# Fitting a nanobody to a UPF0122 protein

This site on the UPF0122 protein GX720_03685, from Eubacteriales, mixes greasy side chains, aromatic rings and charges across helices and loops. A binder has to cover the oily parts without stranding polar groups that would otherwise bond to water. All structures and binding effects described here came from prediction, not from laboratory measurement.

The target: MSKRSEHAPEPSHTDICLWLDYYGELLSERQRGVLSLYYNEDWSLSEIADETGLSRQGVHDQIRRGTARLSELEEALALSARDRQIEKLILRALDREEADDREALRLCLSELLASIRPGTEENEHKRMIHGLI

The starting nanobody: QVQLQESGGGLVQAGGSLRLSCAASGSTDSIDNMGWYRQAPGKEREFVATIFIFGVTNYADSVKGRFTISRDNAKNTVYLQMNSLKPEDTAVYYCAVAVDTGRRSRNGFDYWGQGTQVTVSS

Numbering is sequential along each chain, rather than by an antibody scheme. The starting design, which served as the first lead, reached the target through all three binding loops: CDR1 (D32), CDR2 (positions 52 to 58) and CDR3 (position 100 onward). Mutations always refer to the nanobody.

Candidate 1. N58->K changed a residue resting on target H13, and S105->T one that grazed target D42. Predicted binding improved, and this became the current lead. K58 stayed against H13 and T105 packed on D42, although binder R104 lost a backbone hydrogen bond to target E47. Threonine's extra methyl may have tightened the fit, but either mutation could be responsible.

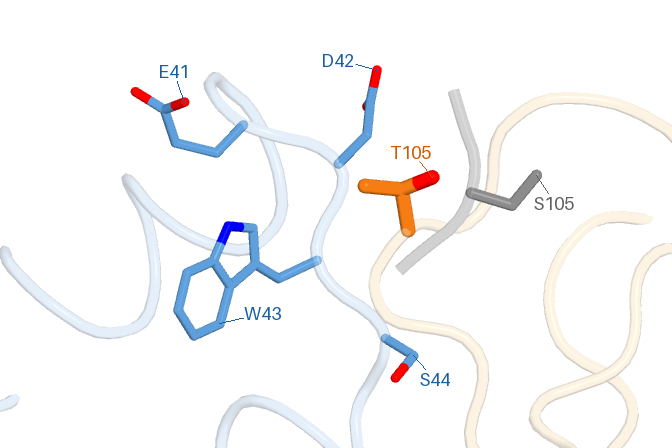
S105->T beside target D42, W43 and S44, with the old side chain gray, the new one orange and target residues blue. Each close-up shows one of several predicted models, with close polar atoms joined by dashes; the text counts only contacts that most of the models share.

Candidate 2. S30->P altered a residue at the fringe of target R56, while F54->L removed a ring lying against target Y38, L45, H60, I63 and R64. Predicted binding was much weaker. P30 packed on R56, but L54 kept only H60 and I63, and binder D32 and V56 also lost some packing. Leucine probably could not span this broad patch, though the proline may have contributed.

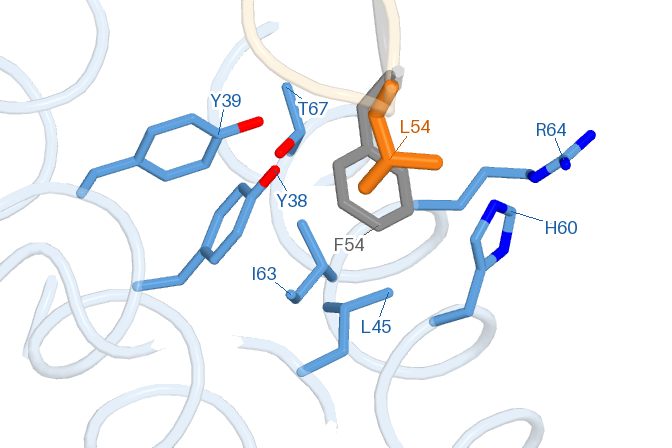
F54->L among target Y38, L45, H60, I63 and R64.

Candidate 3. F54->P replaced the same ring, and K58->N restored the original neighbor of target H13. The result was a far poorer predicted binder. The nanobody docked differently, with P54 making no stable contact and N58 meeting target Q85, A114 and S115. Since asparagine had suited the original pose, proline is the likelier cause.

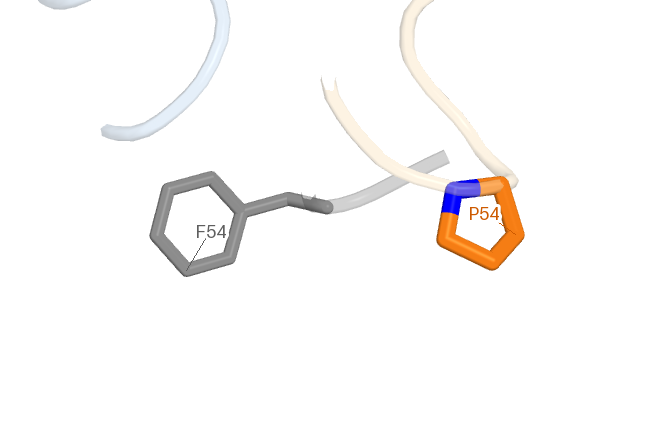
F54->P, with the old binder overlaid on the new pose and no target residue near enough to draw.

Candidate 4. F52->S removed a ring packed on target H13, Y38 and Y39. Alongside it, I53->Q changed a marginal neighbor of target Y38 and H60, and R104->Y a residue that lay on target W43 and E47 and made a backbone bond with S44. The modelled interaction got weaker. All three new side chains only brushed the target, and the lost packing apparently outweighed a new hydrogen bond from binder D100 to the backbone of target L45.

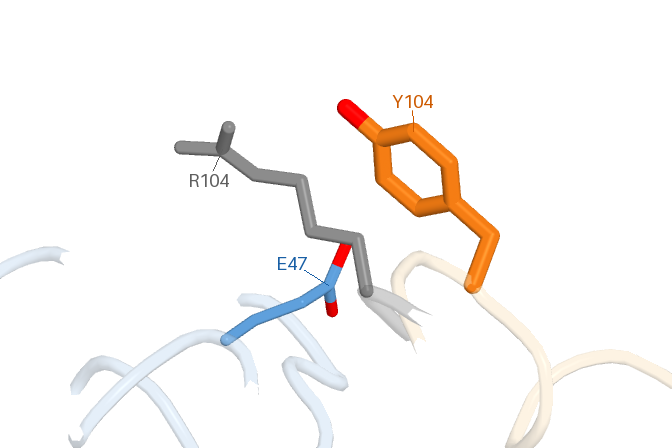
R104->Y near target E47, with the old binder overlaid on the new pose.

Candidate 5. V56->D put a charge where valine nestled among target P11, S12, H13, I16 and Y39. T57->I changed a residue that touched target E10 and paired backbone to backbone with P11 and H13. The combination was computed to be very unfavorable, and no reliable pose emerged. Burying a carboxylate in a partly oily hollow is a plausible cause.

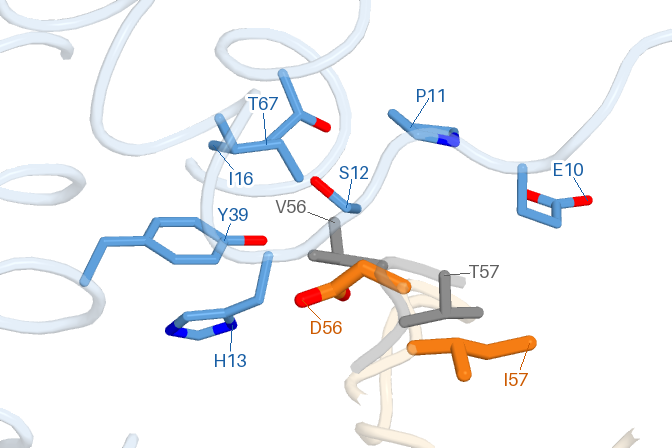
V56->D and T57->I beside target E10 to H13, I16 and Y39.

Candidate 6. V56->L enlarged the occupant of that hollow, R103->G changed a residue whose backbone bonded to target S44, and N107->Q lengthened one that skimmed target D42. Predicted binding fell sharply. Without a dependable pose, crowding by leucine and loop flexibility from glycine remain guesses.

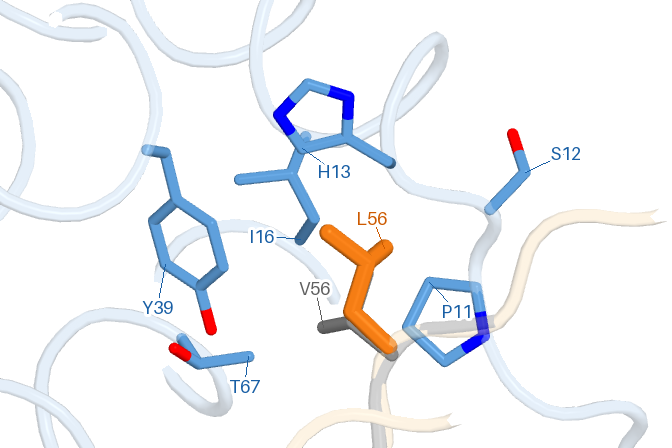
V56->L near target P11, H13, I16 and Y39, overlaid on the earlier design's pose.

Candidate 7. F52->Y added a hydroxyl to the ring against target H13, Y38 and Y39, and V56->I added a carbon in the hollow next door. Predicted binding was greatly reduced. Both residues kept their partners, I56 also reached target T67, and binder D32 stopped packing on Y38. These small shifts do not explain so large a drop.

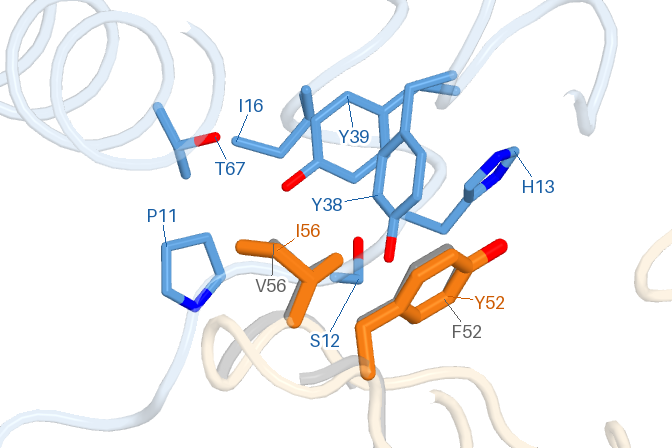
V56->I and F52->Y among target P11, H13, I16, Y38, Y39 and T67.

Candidate 8. D32->T replaced an aspartate that packed on and hydrogen-bonded to target Y38, while R104->Y again replaced the arginine on target W43 and E47. This was a much poorer predicted binder, with no trustworthy placement. Threonine may be a poor substitute for the charged acceptor, and tyrosine lacks arginine's attraction to glutamate.

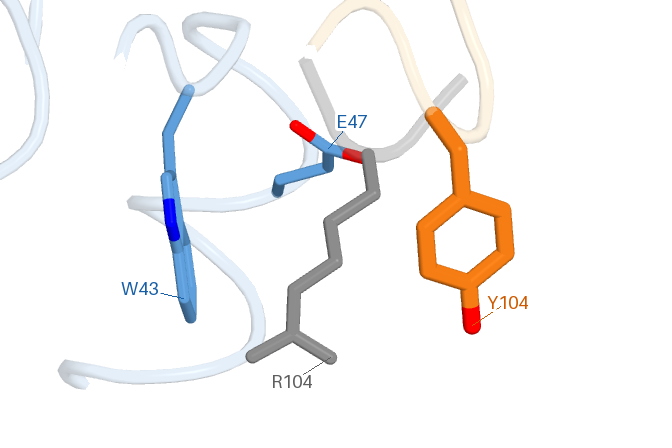
R104->Y beside target W43 and E47.

Candidate 9. T57->N changed the residue running along target E10, P11 and H13. D100->L removed a carboxylate that hydrogen-bonded to target S46 and formed a salt bridge with target R56. The modelled interaction became far weaker, and its geometry was uncertain. Leucine's side chain can make neither bond, so it is the natural suspect.

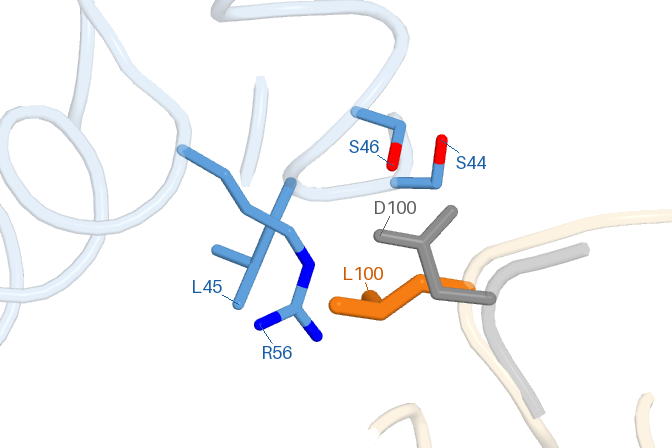
D100->L near target S44, L45, S46 and R56, overlaid on the earlier design's pose.

Candidate 10. D32->E lengthened the partner of target Y38. R106->V replaced an arginine that packed on target Y38, D42, W43 and S44, bonded to their backbone in places and formed a salt bridge with D42. Predicted binding dropped steeply, leaving no convincing pose. Valine has neither the reach nor the charge for that network, though the longer glutamate may also have fit badly.

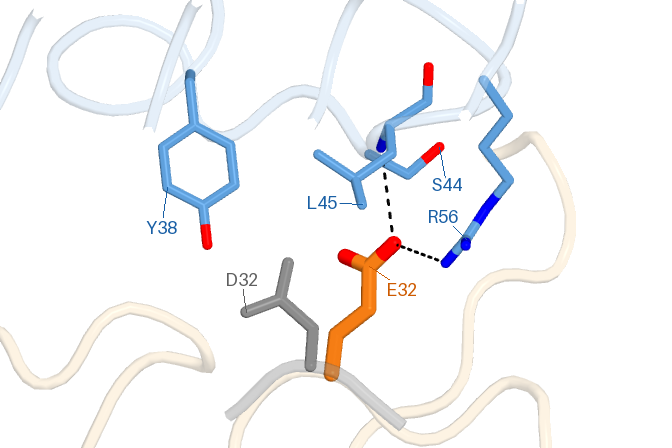
D32->E with target Y38, S44, L45 and R56.

Candidate 11. F52->N exchanged the ring on target H13, Y38 and Y39 for an amide, and T57->W placed a large ring at the position beside target E10, P11 and H13. This was a better predicted binder and became the current lead. N52 hydrogen-bonded to Y38. W57 kept the backbone pairing, bonded to the backbone of E10 and lay across E10, P11 and S12, while binder D100 gained packing on target R56. The new bonds and wider coverage probably more than repaid the lost phenylalanine.

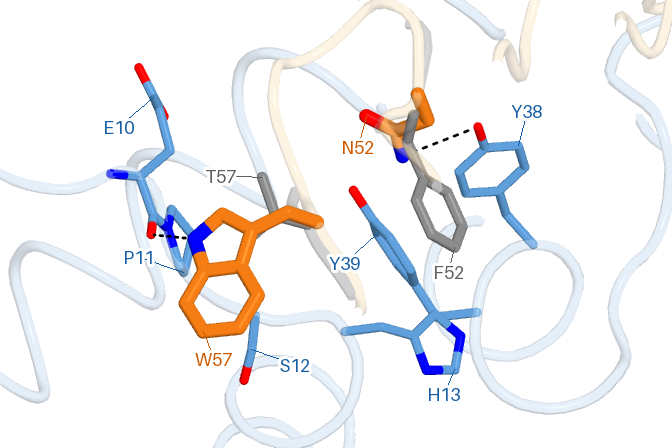
T57->W and F52->N with target E10 to H13, Y38 and Y39.

Candidate 12. S30->G trimmed a residue just within reach of target R56, V56->N made the occupant of the hollow by target P11 and Y39 polar, and R103->H changed a residue packed on target E47. Predicted binding was stronger, and all three were carried into the current lead. N56 hydrogen-bonded to Y39 and the backbone of P11, whereas G30 and H103 made only glancing contact. Elsewhere, binder F54 gained target L45 and binder D100 traded L45 for S44, while W57 loosened against E10 and P11. A neutral amide may satisfy the hollow's polar rim without the cost of burying aspartate's charge, though its effect was not isolated.

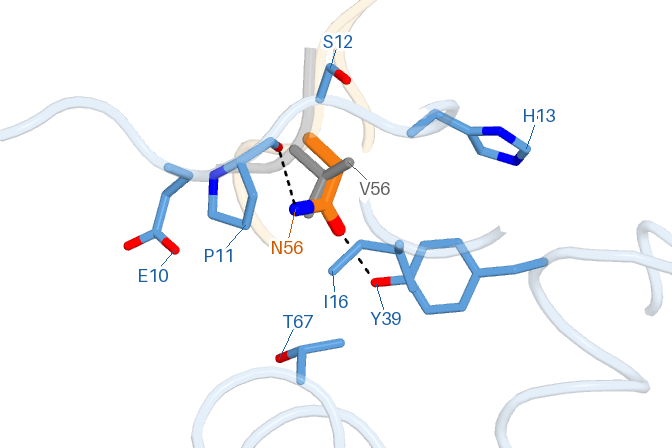
V56->N among target P11, S12, H13, I16 and Y39.

Candidate 13. F54->W enlarged the ring on the patch around target H60 and I63, K58->R changed the residue on target H13, and R104->K the one on target W43 and E47. Together they were computed to be strongly unfavorable. Yet W54 kept the same partners, and R58 added a hydrogen bond to H13 and a salt bridge with target D42. K104 left W43 and scarcely met E47, which may have mattered, but the contacts account poorly for the size of the loss.

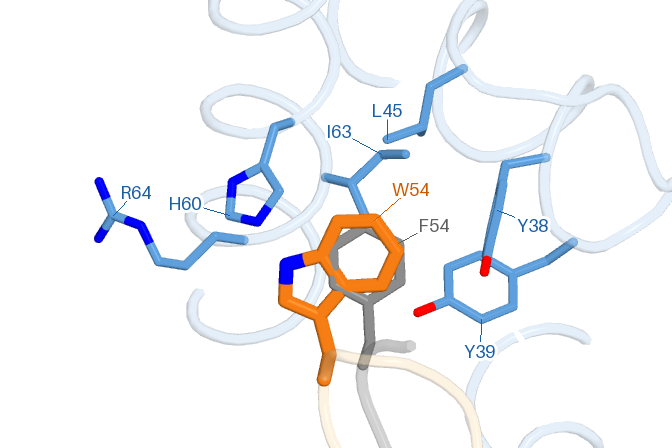
F54->W against target Y38, L45, H60, I63 and R64.

Candidate 14. N52->S shortened a hydrogen-bond partner of target Y38, and W57->I removed the ring covering target P11 and S12. Predicted binding was far weaker, and the complex could not be placed with confidence. Serine may have been too short and isoleucine too narrow to preserve those contacts.

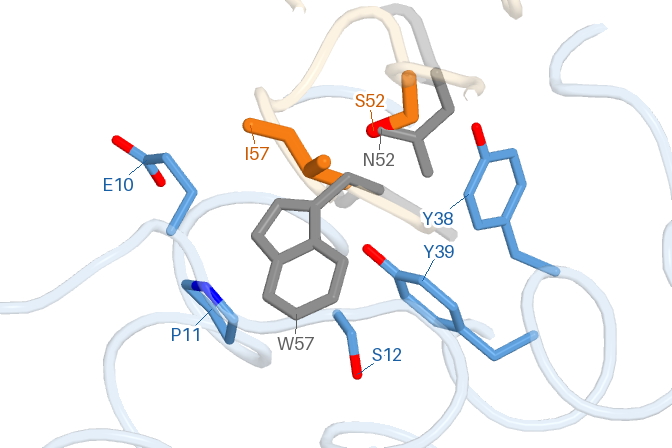
W57->I and N52->S near target E10, P11, S12, Y38 and Y39.

Candidate 15. F54->S, W57->E and R104->G replaced the large side chains on target H60 and I63, P11 and S12, and W43 and E47, respectively. The modelled interaction weakened drastically, with no credible pose. Stripping three packing surfaces at once probably left too little to hold the nanobody in place.

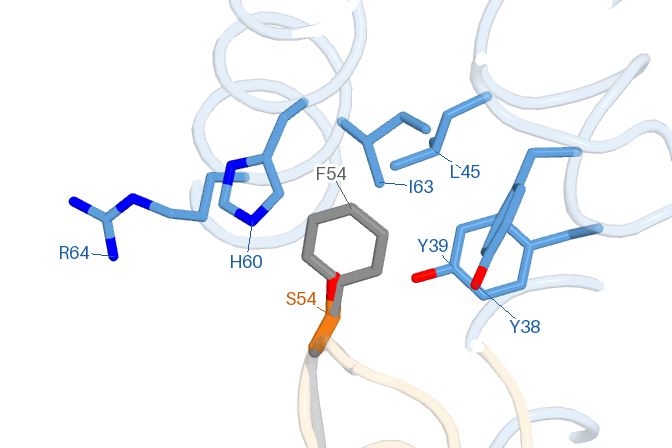
F54->S near target Y38, L45, H60, I63 and R64, overlaid on the earlier design's pose.

Candidate 12 was the best overall, a far better predicted binder than the start, with a confidently modelled interface. It carried S30->G, F52->N, V56->N, T57->W, N58->K, R103->H and S105->T.

Its sequence: QVQLQESGGGLVQAGGSLRLSCAASGSTDGIDNMGWYRQAPGKEREFVATINIFGNWKYADSVKGRFTISRDNAKNTVYLQMNSLKPEDTAVYYCAVAVDTGHRTRNGFDYWGQGTQVTVSS

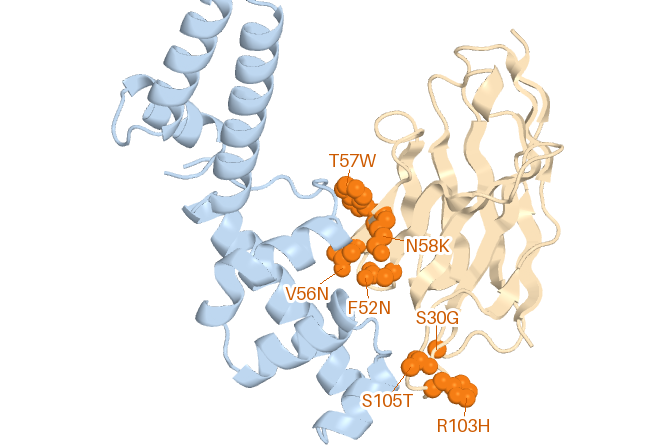
The final complex, with the target pale blue, the nanobody pale orange and side chains that differ from the start as orange spheres.

Every candidate combined mutations, so preferences at single positions are inferences. In CDR2, the predictions favor phenylalanine at 54 on the helical patch of target Y38, L45, H60, I63 and R64. They favor tryptophan at 57 across target P11 and S12, with its backbone paired to H13 and binder K58 alongside. Neutral amides at 52 and 56 suit the target's two tyrosines, with binder D32 supplying another bond to Y38.

In CDR3, they favor complementary charges: aspartate at 100 for target S44, S46 and R56, and arginine at 104 for target W43 and E47. Binder R106, which bridged to target D42 in an earlier lead, also looks worth keeping.

The changes to avoid, judging by the poorer predicted binders, are smaller or larger residues at 54, a charge or a bulkier hydrocarbon at 56, serine at 52, and replacements for D32, D100 or R104.